Interviewer: The target is an XRE family transcriptional regulator from the Chlorobium/Pelodictyon group: MSDIQEIGELLYRRRKTLGLSQQQVASANGISRVTLSRFENGKLPEIGIRKVMAICATLGLELTVKDASPRPTLQELINEREN

The starting antibody Fv, numbered sequentially along each chain, is: VH: QVQLQQSDAELVKPGASVKISCKASGYTFNGYGIHWVKQKPEQGLEWIGYIISSLGITKYNEKFKGKATLTADKSSSTAYMQLNSLTSEDSAVYFCKMENFEYWGQGTTLTVSS VL: DIVMTQSQKFMSTSLGNRVSVTCKASQNIGNEVAWFQQKPGQSPKTLIYSASIRQSGVPDRFTGSGSGTDFTLTINNVQSEDLAEYFCQQALQLPLTFGGGTKLEIK

Predicted complex (target, then binder):
């Protein structure tokens, strides 16, 4: 699962491993410590993909995109048969 | 293709200082940390510290505070480790490594002749 | 500091066999362990992180298991190129610390 909550947890874990405070990471990325705390807890409203990518890079993380789940919906299976 | 190229082996006298370089090619520094690791055959691997140059952040293993100083030059994509007051205990192979990528430098052998 | 202990300094095996390298942490580290391979004269290479996740490009005959304090790297169907030293490393907190290493010989 690659939702916002999962991303937030990975940010938290990596930040703790590197011995960095929320303030250090937040200041470096132009957001408040409170905003970063909410992001790490999966409660953040939109902050923009560029800031998310920058925060990830700060913590040695990279966002990637992959194909969706291998179990298609019934409608997707029906559509494939029409090809 | 990313490569970390470290400076050549060094032979130095006790009490001297040395500065080992780690140059990234095929990739510019853009926020990833550079870690430094010491390897001695009988003592294994020891983490020295890291530097994230874009943030001005360094962290050191307490064991290496005062011994090692980590710096970086973003314009040349080069990280540096300076080792001071050298003794025979500092003779080792030193590696640089990027934080989240499978990129290690080739190692720099330091020999401190007593 | 978290001490990582690899009790076997040397292990010997034959091609095609299964071998297990163990590592014990001095405190609970959850799944925050990585395994490295170092072939003679080369830099270390990451095999496994987060206890069980293979790094991209690592053959699936390498598997990691364990949590808490006891961790295992298992090599199935050992190949001649697996002649190397294997290190565990805790990734929970600074300072990052390594096990003493296990040298795998292939007879």
């Amino acid at each position: 699962m690659s939702d916002i909550q999962e991303i937030g947890e990975l940010l938290y874990r990596r930040r703790k491993t590197l011995g960095l405070s929320q303030q250090q990471v937040a200041s470096a990325n132009g957001i408040s410590r409170v905003t970063l705390s909410r992001f790490e807890n999966g409660k953040l409203p939109e902050i923009g993909i560029r800031k998310v990518m920058a925060i990830c890079a700060t913590l040695g993380l990279e966002l990637t995109v992959k194909d969706a789940s291998p179990r298609p919906t019934l409608q997707e299976l029906i559509n494939e048969r029409e090809n | 293709q990313v490569q970390l190229q470290q400076s050549d082996a060094e032979l130095v006298k006790p009490g001297a200082s040395v500065k080992i370089s780690c140059k990234a090619s095929g990739y510019t520094f853009n926020g990833y940390g550079i870690h430094w690791v010491k390897q001695k055959p009988e003592q294994g691997l020891e983490w020295i510290g890291y530097i994230i140059s874009s943030l001005g952040i360094t962290k050191y293993n307490e064991k290496f505070k005062g011994k090692a100083t980590l710096t970086a030059d973003k314009s040349s994509s080069t990280a540096y480790m300076q080792l001071n007051s050298l003794t025979s205990e500092d003779s080792a192979v030193y590696f640089c490594k990027m934080e989240n990528f499978e990129y290690w430098g080739q190692g720099t052998t330091l020999t401190v002749s007593s | 500091d978290i001490v990582m202990t690899q009790s076997q300094k040397f292990m010997s095996t034959s091609l095609g066999n299964r071998v297990s390298v163990t590592c014990k942490a001095s405190q609970n580290i959850g799944n925050e362990v990585a395994w490295f391979q170092q072939k003679p004269g080369q830099s270390p290479k990451t095999l496994i992180y987060s206890a069980s996740i293979r790094q991209s490009g690592v053959p699936d005959r390498f598997t990691g298991s364990g949590s808490g304090t006891d961790f295992t790297l298992t090599i199935n169907n050992v190949q001649s190129e697996d002649l190397a030293e294997y290190f565990c490393q805790q990734a929970l907190q600074l300072p990052l610390t390594f096990g003493g290493g296990t040298k795998l010989e292939i007879k």

Designer: Every structure and binding outcome here comes from computation, not measurement.

Interviewer: The first round makes VH L55F, VH F101Q and VL L92I. What is the predicted outcome?

Designer: The starting design has no reliable pose, so the old residues have no known partners. Predicted binding is about unchanged. The variant's placement is equally uncertain, and the starting design remains the parent sequence.

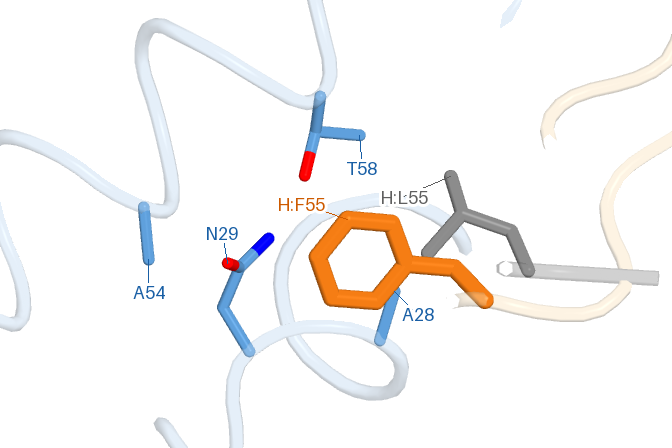
VH L55F near target A28, N29, A54 and T58, with the old side chain gray, the new one orange and target residues blue. Only one of the repeated predictions is pictured each time, with dashes for its possible hydrogen bonds; only those that persist from model to model count as bonds in the text.

Interviewer: If we make VL Q93E, again without known contacts, do we lose predicted affinity?

Designer: No, it stays about level. Adding a negative charge to CDR-L3 leaves the pose unresolved, and the edit is dropped.

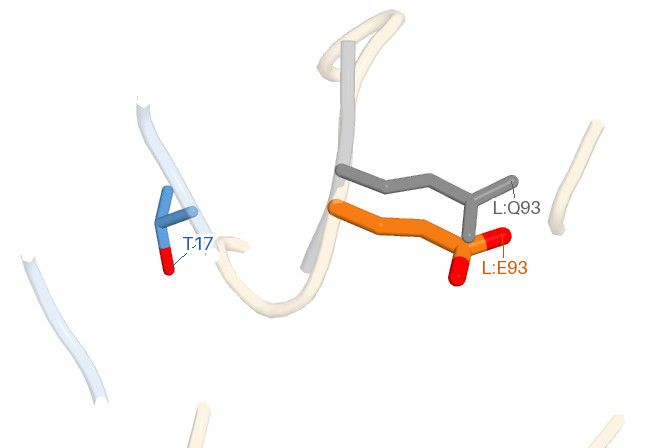
VL Q93E near target T17.

Interviewer: With VH Y32M and E102H, does the modelled binder hold on any differently?

Designer: Yes, it holds better, and this becomes the parent sequence. A pose emerges, yet neither new residue touches the target consistently. They may act indirectly, through the shapes of CDR-H1 and CDR-H3.

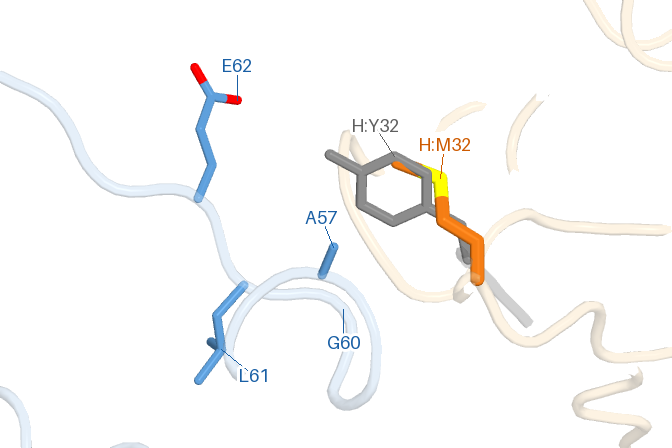
VH Y32M with target A57, G60, L61 and E62.

Interviewer: VH I57, in CDR-H2, lies against target L20 and Q24. Characterise the outcome of I57V.

Designer: Essentially unchanged predicted binding. The shorter valine keeps L20 but misses Q24, and VH E99 leaves target G60. Isoleucine's extra carbon seems dispensable, though the parent sequence stays as it is.

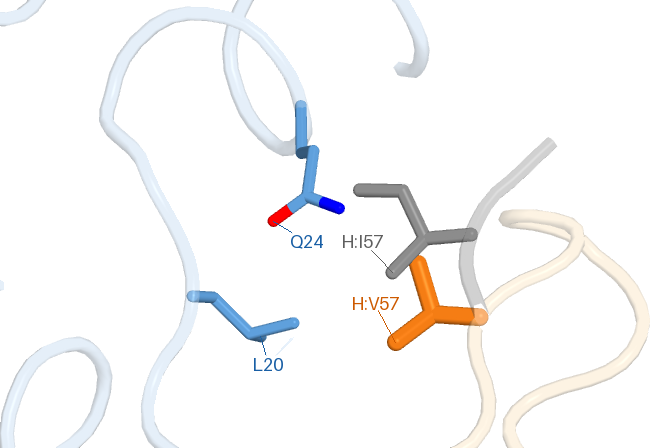
VH I57V with target L20 and Q24.

Interviewer: VH S54, in the same loop, has no stable partner. Does S54K cost affinity?

Designer: No, we gain predicted affinity, and the edit is kept. Lysine rests on target A28 and hydrogen-bonds to N29 and T58, while VH L55 gives up A28. Its length probably lets it reach polar groups on these helices that serine cannot.

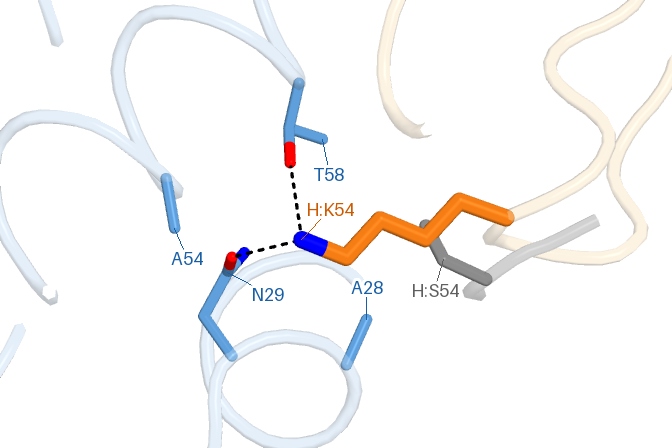
VH S54K with target A28, N29, A54 and T58.

Interviewer: Next come VH G31N, G33F and I57V, with VL L96F. VH G31 makes a backbone hydrogen bond to target T58, VH G33 has no steady contact, VH I57 meets L20 and Q24, and VL L96 grazes T17. Does the hold change?

Designer: Yes, it improves in the model, and all are carried forward. VH F33 covers target L18, L59 and G60, and VL F96 settles against T17. VH V57 keeps both partners, VH N31 only brushes A57 and T58, and VH K59 comes against G19. VH E99 leaves L18 and G60, and VL A91 loses a backbone hydrogen bond to T17. The rings plausibly fill space over a hydrophobic patch, but no edit can be credited alone.

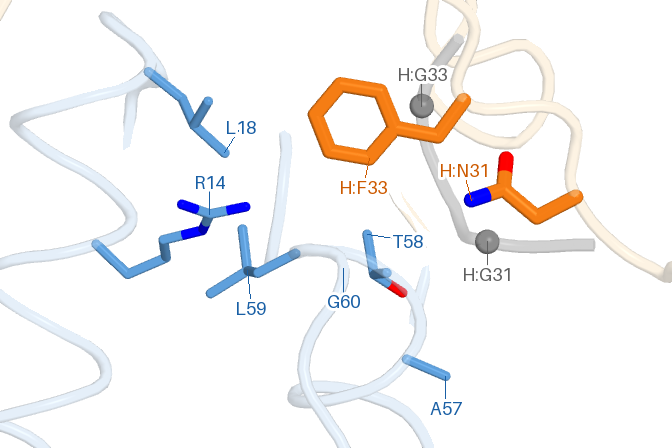
VH G33F and G31N with target R14, L18, A57, T58, L59 and G60.

Interviewer: Consider VH K54M and F101N, with VL L94W and F96Q. VH K54 engages target A28, N29 and T58, and VH F101 skims E62. VL L94 sits on L18 and VL F96 on T17. What is the outcome?

Designer: Severely impaired predicted binding, so we discard them. Methionine keeps target A28 but not the hydrogen bonds. VL Q96 makes no lasting contact, VL W94 only grazes T17 and L18, and VH N101 still skims E62. VH Y50 and K59 lose hydrogen bonds to the target backbone, and VH V57 loses Q24. New contacts from VH F29 to M53 and A57, and from VH N31 to A57, apparently cannot compensate. Losing the lysine's amine and the VL 96 ring are both likely contributors.

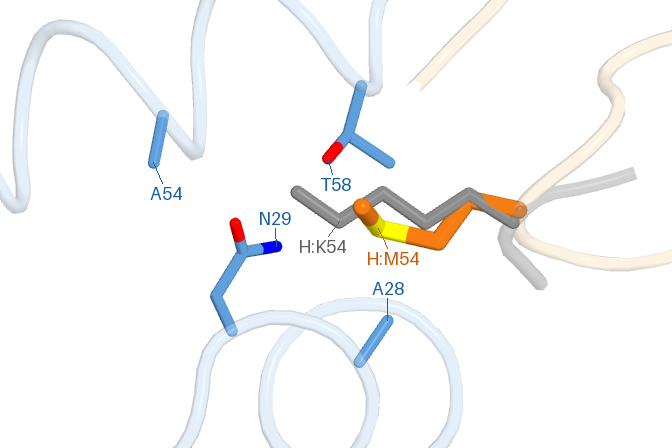
VH K54M with target A28, N29, A54 and T58.

Interviewer: Now VH N31W, Y50T and E99D, with VL L92N. VH N31 brushes target A57 and T58, VH Y50 rests on L18 and hydrogen-bonds to its backbone, and VH E99 forms a salt bridge with R14. VL L92 has a backbone hydrogen bond to T17. Do we lose affinity?

Designer: No, predicted affinity is roughly kept, and the parent sequence stands. VH T50 loses contact, and VH V57 and K59 lose packing. However, VH W31 lies against target A57 and T58, VH D99 preserves the salt bridge, VL N92 makes backbone hydrogen bonds to R13 and T17, and VL E32 pairs with R13. Gains and losses may cancel.

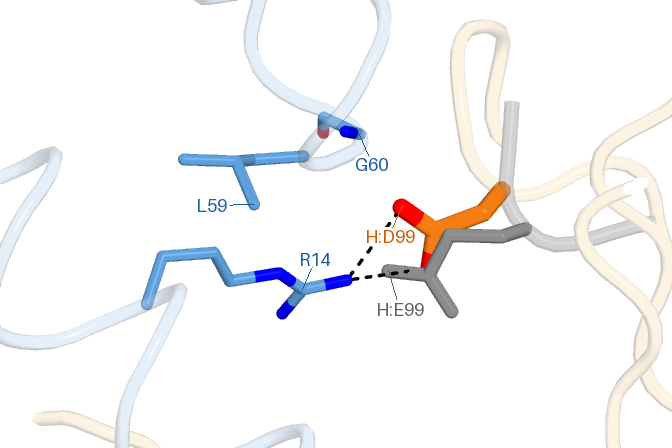
VH E99D with target R14, L59 and G60.

Interviewer: VH F101 skims target E62, while VH G56 and VL G30 touch nothing steadily. Do VH G56D, VH F101S and VL G30R alter the hold?

Designer: Yes, it is predicted to tighten, giving a new parent sequence. The contacts don't explain why. VH D56 and S101 have no stable partners, and VL R30 sits near target R13, where like charges should repel.

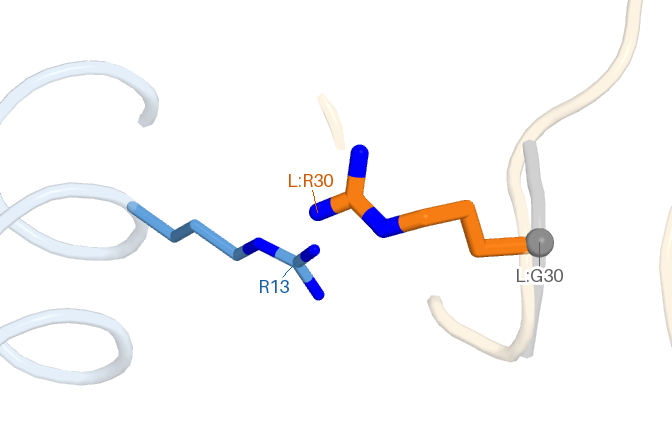
VL G30R near target R13, with the old binder laid onto the new pose.

Interviewer: Characterise VH N100W with VL N31T and L92Y. VH N100, in CDR-H3, hydrogen-bonds to the backbone of target A57. VL N31 has no regular partner, and VL L92 makes its backbone bond to T17.

Designer: Impaired predicted binding, and none is kept. Tryptophan trades the hydrogen bond for packing against target G60. The VL contacts are unchanged, so suspicion falls on losing asparagine's small amide.

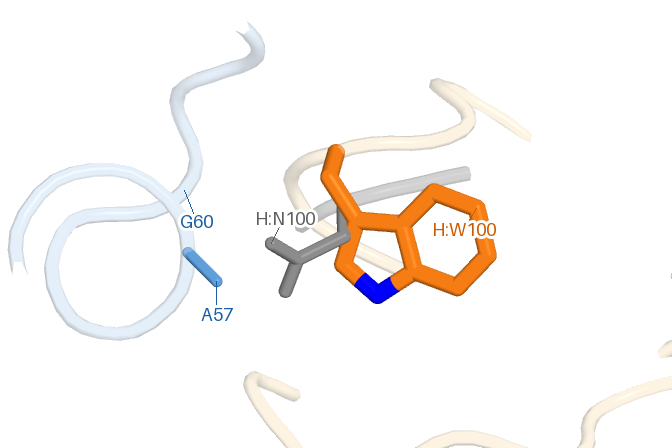
VH N100W with target A57 and G60.

Interviewer: VH E99 pairs with target R14, VL R30 is near R13, and VL L94 rests on L18. If we make VH E99L, VL R30L and VL L94F, do we lose affinity?

Designer: Yes, predicted affinity falls sharply, and we drop them. VH L99 merely grazes target R14, L59 and G60, VL L30 brushes R13, and VL F94 stays on L18. VH K59 and N100 lose their hydrogen bonds, and VH V57 loses Q24. The missing salt bridge is a plausible cause, since aspartate kept it in a variant that held level.

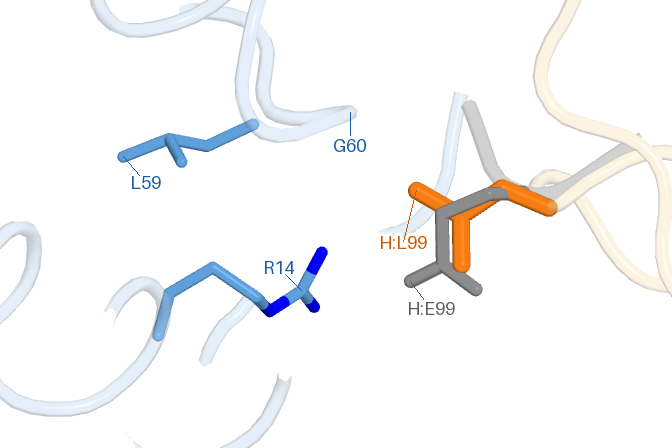
VH E99L with target R14, L59 and G60.

Interviewer: Take VH N31Y and Y50D, with VL R30Q and S52A. VH N31 brushes target A57 and T58, VH Y50 engages L18, VL R30 neighbours R13, and VL S52 has no consistent contact. Is the hold any different?

Designer: Yes, the modelled hold is far weaker, so the parent sequence stays. There is no trustworthy pose to inspect. Threonine at VH 50 was tolerated alongside other edits, so the trouble may be placing a charge beside hydrophobic target L18, but that is conjecture.

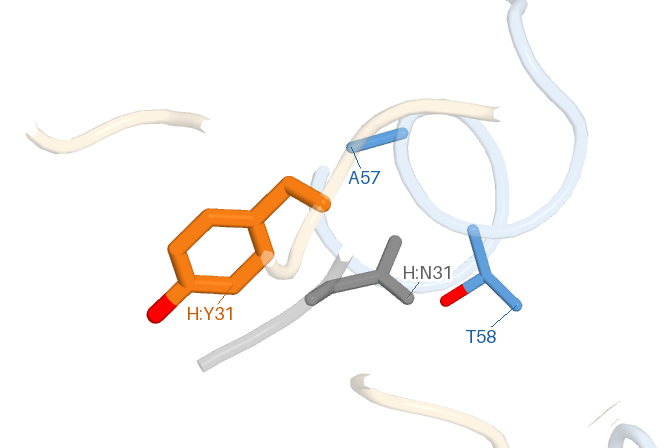
VH N31Y with target A57 and T58, the variant laid onto the earlier design's pose.

Interviewer: What is the outcome of VH N100W with VL R30E and R54S? VH N100 bonds to target A57, VL R30 faces R13, and VL R54 lacks a steady partner.

Designer: Impaired predicted binding, so they are set aside. VL E30 forms a salt bridge with target R13, but VH W100 and VL S54 make no stable contact. The lost A57 hydrogen bond may outweigh the better charge pairing.

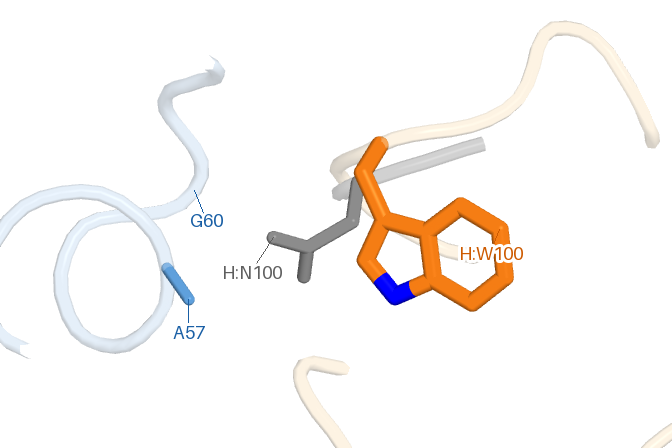
VH N100W with target A57 and G60.

Interviewer: VL F96, in CDR-L3, lies against target T17. Does F96S alone cost affinity?

Designer: Yes, predicted affinity drops steeply, and phenylalanine stays. Serine loses the contact, VH V57 slips off target Q24, and VH N100 loses its bond to A57. The ring probably braces the wider interface, which also fits the decline when glutamine replaced it.

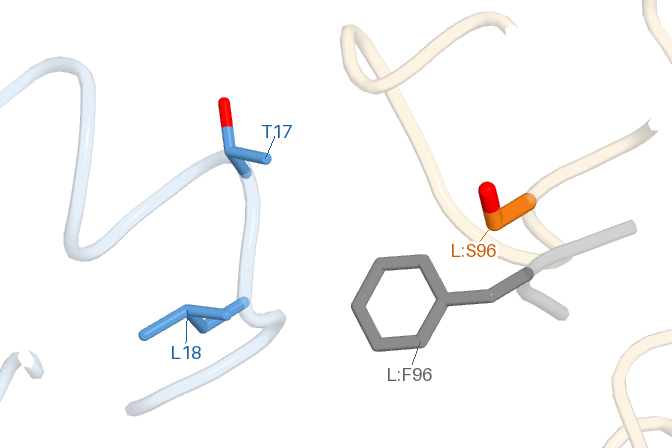
VL F96S with target T17 and L18.

Interviewer: VH N100 and VL L92 hydrogen-bond to target A57 and T17, respectively. Do VH N100L and VL L92E change the hold?

Designer: Yes, it weakens in the model, and neither is kept. VH L100 rests on target G60 without the hydrogen bond, and VH V57 loses Q24. VL E92 retains its backbone bond. Every variant replacing VH N100 fares worse, which implicates the amide, although other edits always accompany it.

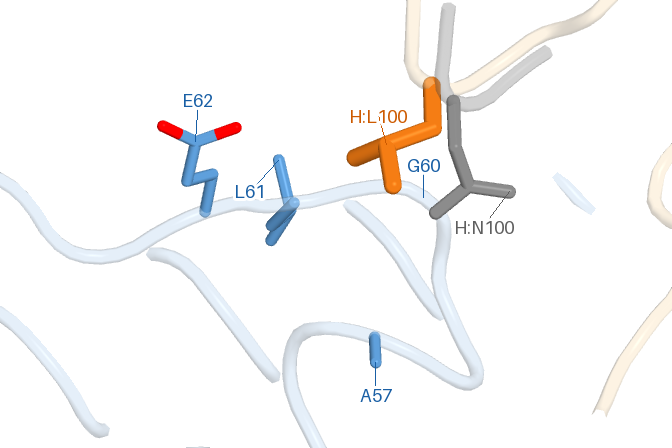
VH N100L with target A57, G60, L61 and E62.

Interviewer: Which design is best overall?

Designer: The parent sequence from round nine, with far better predicted binding than the start and a moderately confident interface: VH: QVQLQQSDAELVKPGASVKISCKASGYTFNNMFIHWVKQKPEQGLEWIGYIISKLDVTKYNEKFKGKATLTADKSSSTAYMQLNSLTSEDSAVYFCKMENSHYWGQGTTLTVSS VL: DIVMTQSQKFMSTSLGNRVSVTCKASQNIRNEVAWFQQKPGQSPKTLIYSASIRQSGVPDRFTGSGSGTDFTLTINNVQSEDLAEYFCQQALQLPFTFGGGTKLEIK

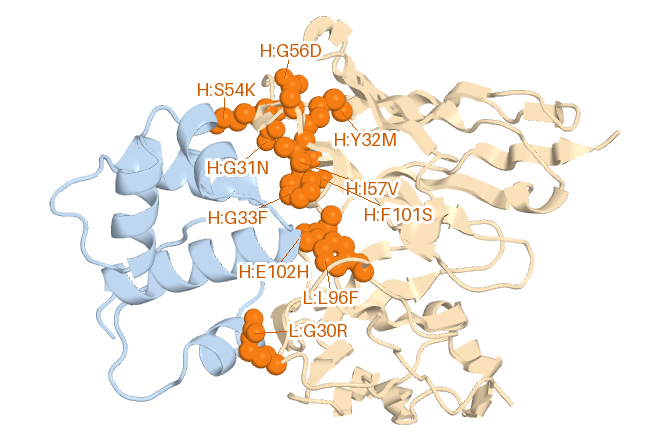
The whole final complex, with the target pale blue, the binder pale orange and side chains that differ from the start as orange spheres.

Interviewer: What does this target want from a binder?

Designer: The predictions favor hydrophobic cover around target T17, L18, L20 and L59, supplied by rings at VH 33, VH 50 and VL 96 and aliphatic side chains at VH 55, VH 57 and VL 94. They also favor well-placed polar groups: VH K54 for target N29 and T58, an acid at VH 99 for R14, VH N100 for the A57 backbone and VH K59 for the G19 backbone. VL 92 reaches T17 through a backbone bond that survives several different side chains.

The firmest single-edit evidence supports VH K54 and VL F96. Avoid a small polar residue at VL 96 and, more tentatively, hydrophobic replacements at VH 54, 99 and 100 or an acid at VH 50.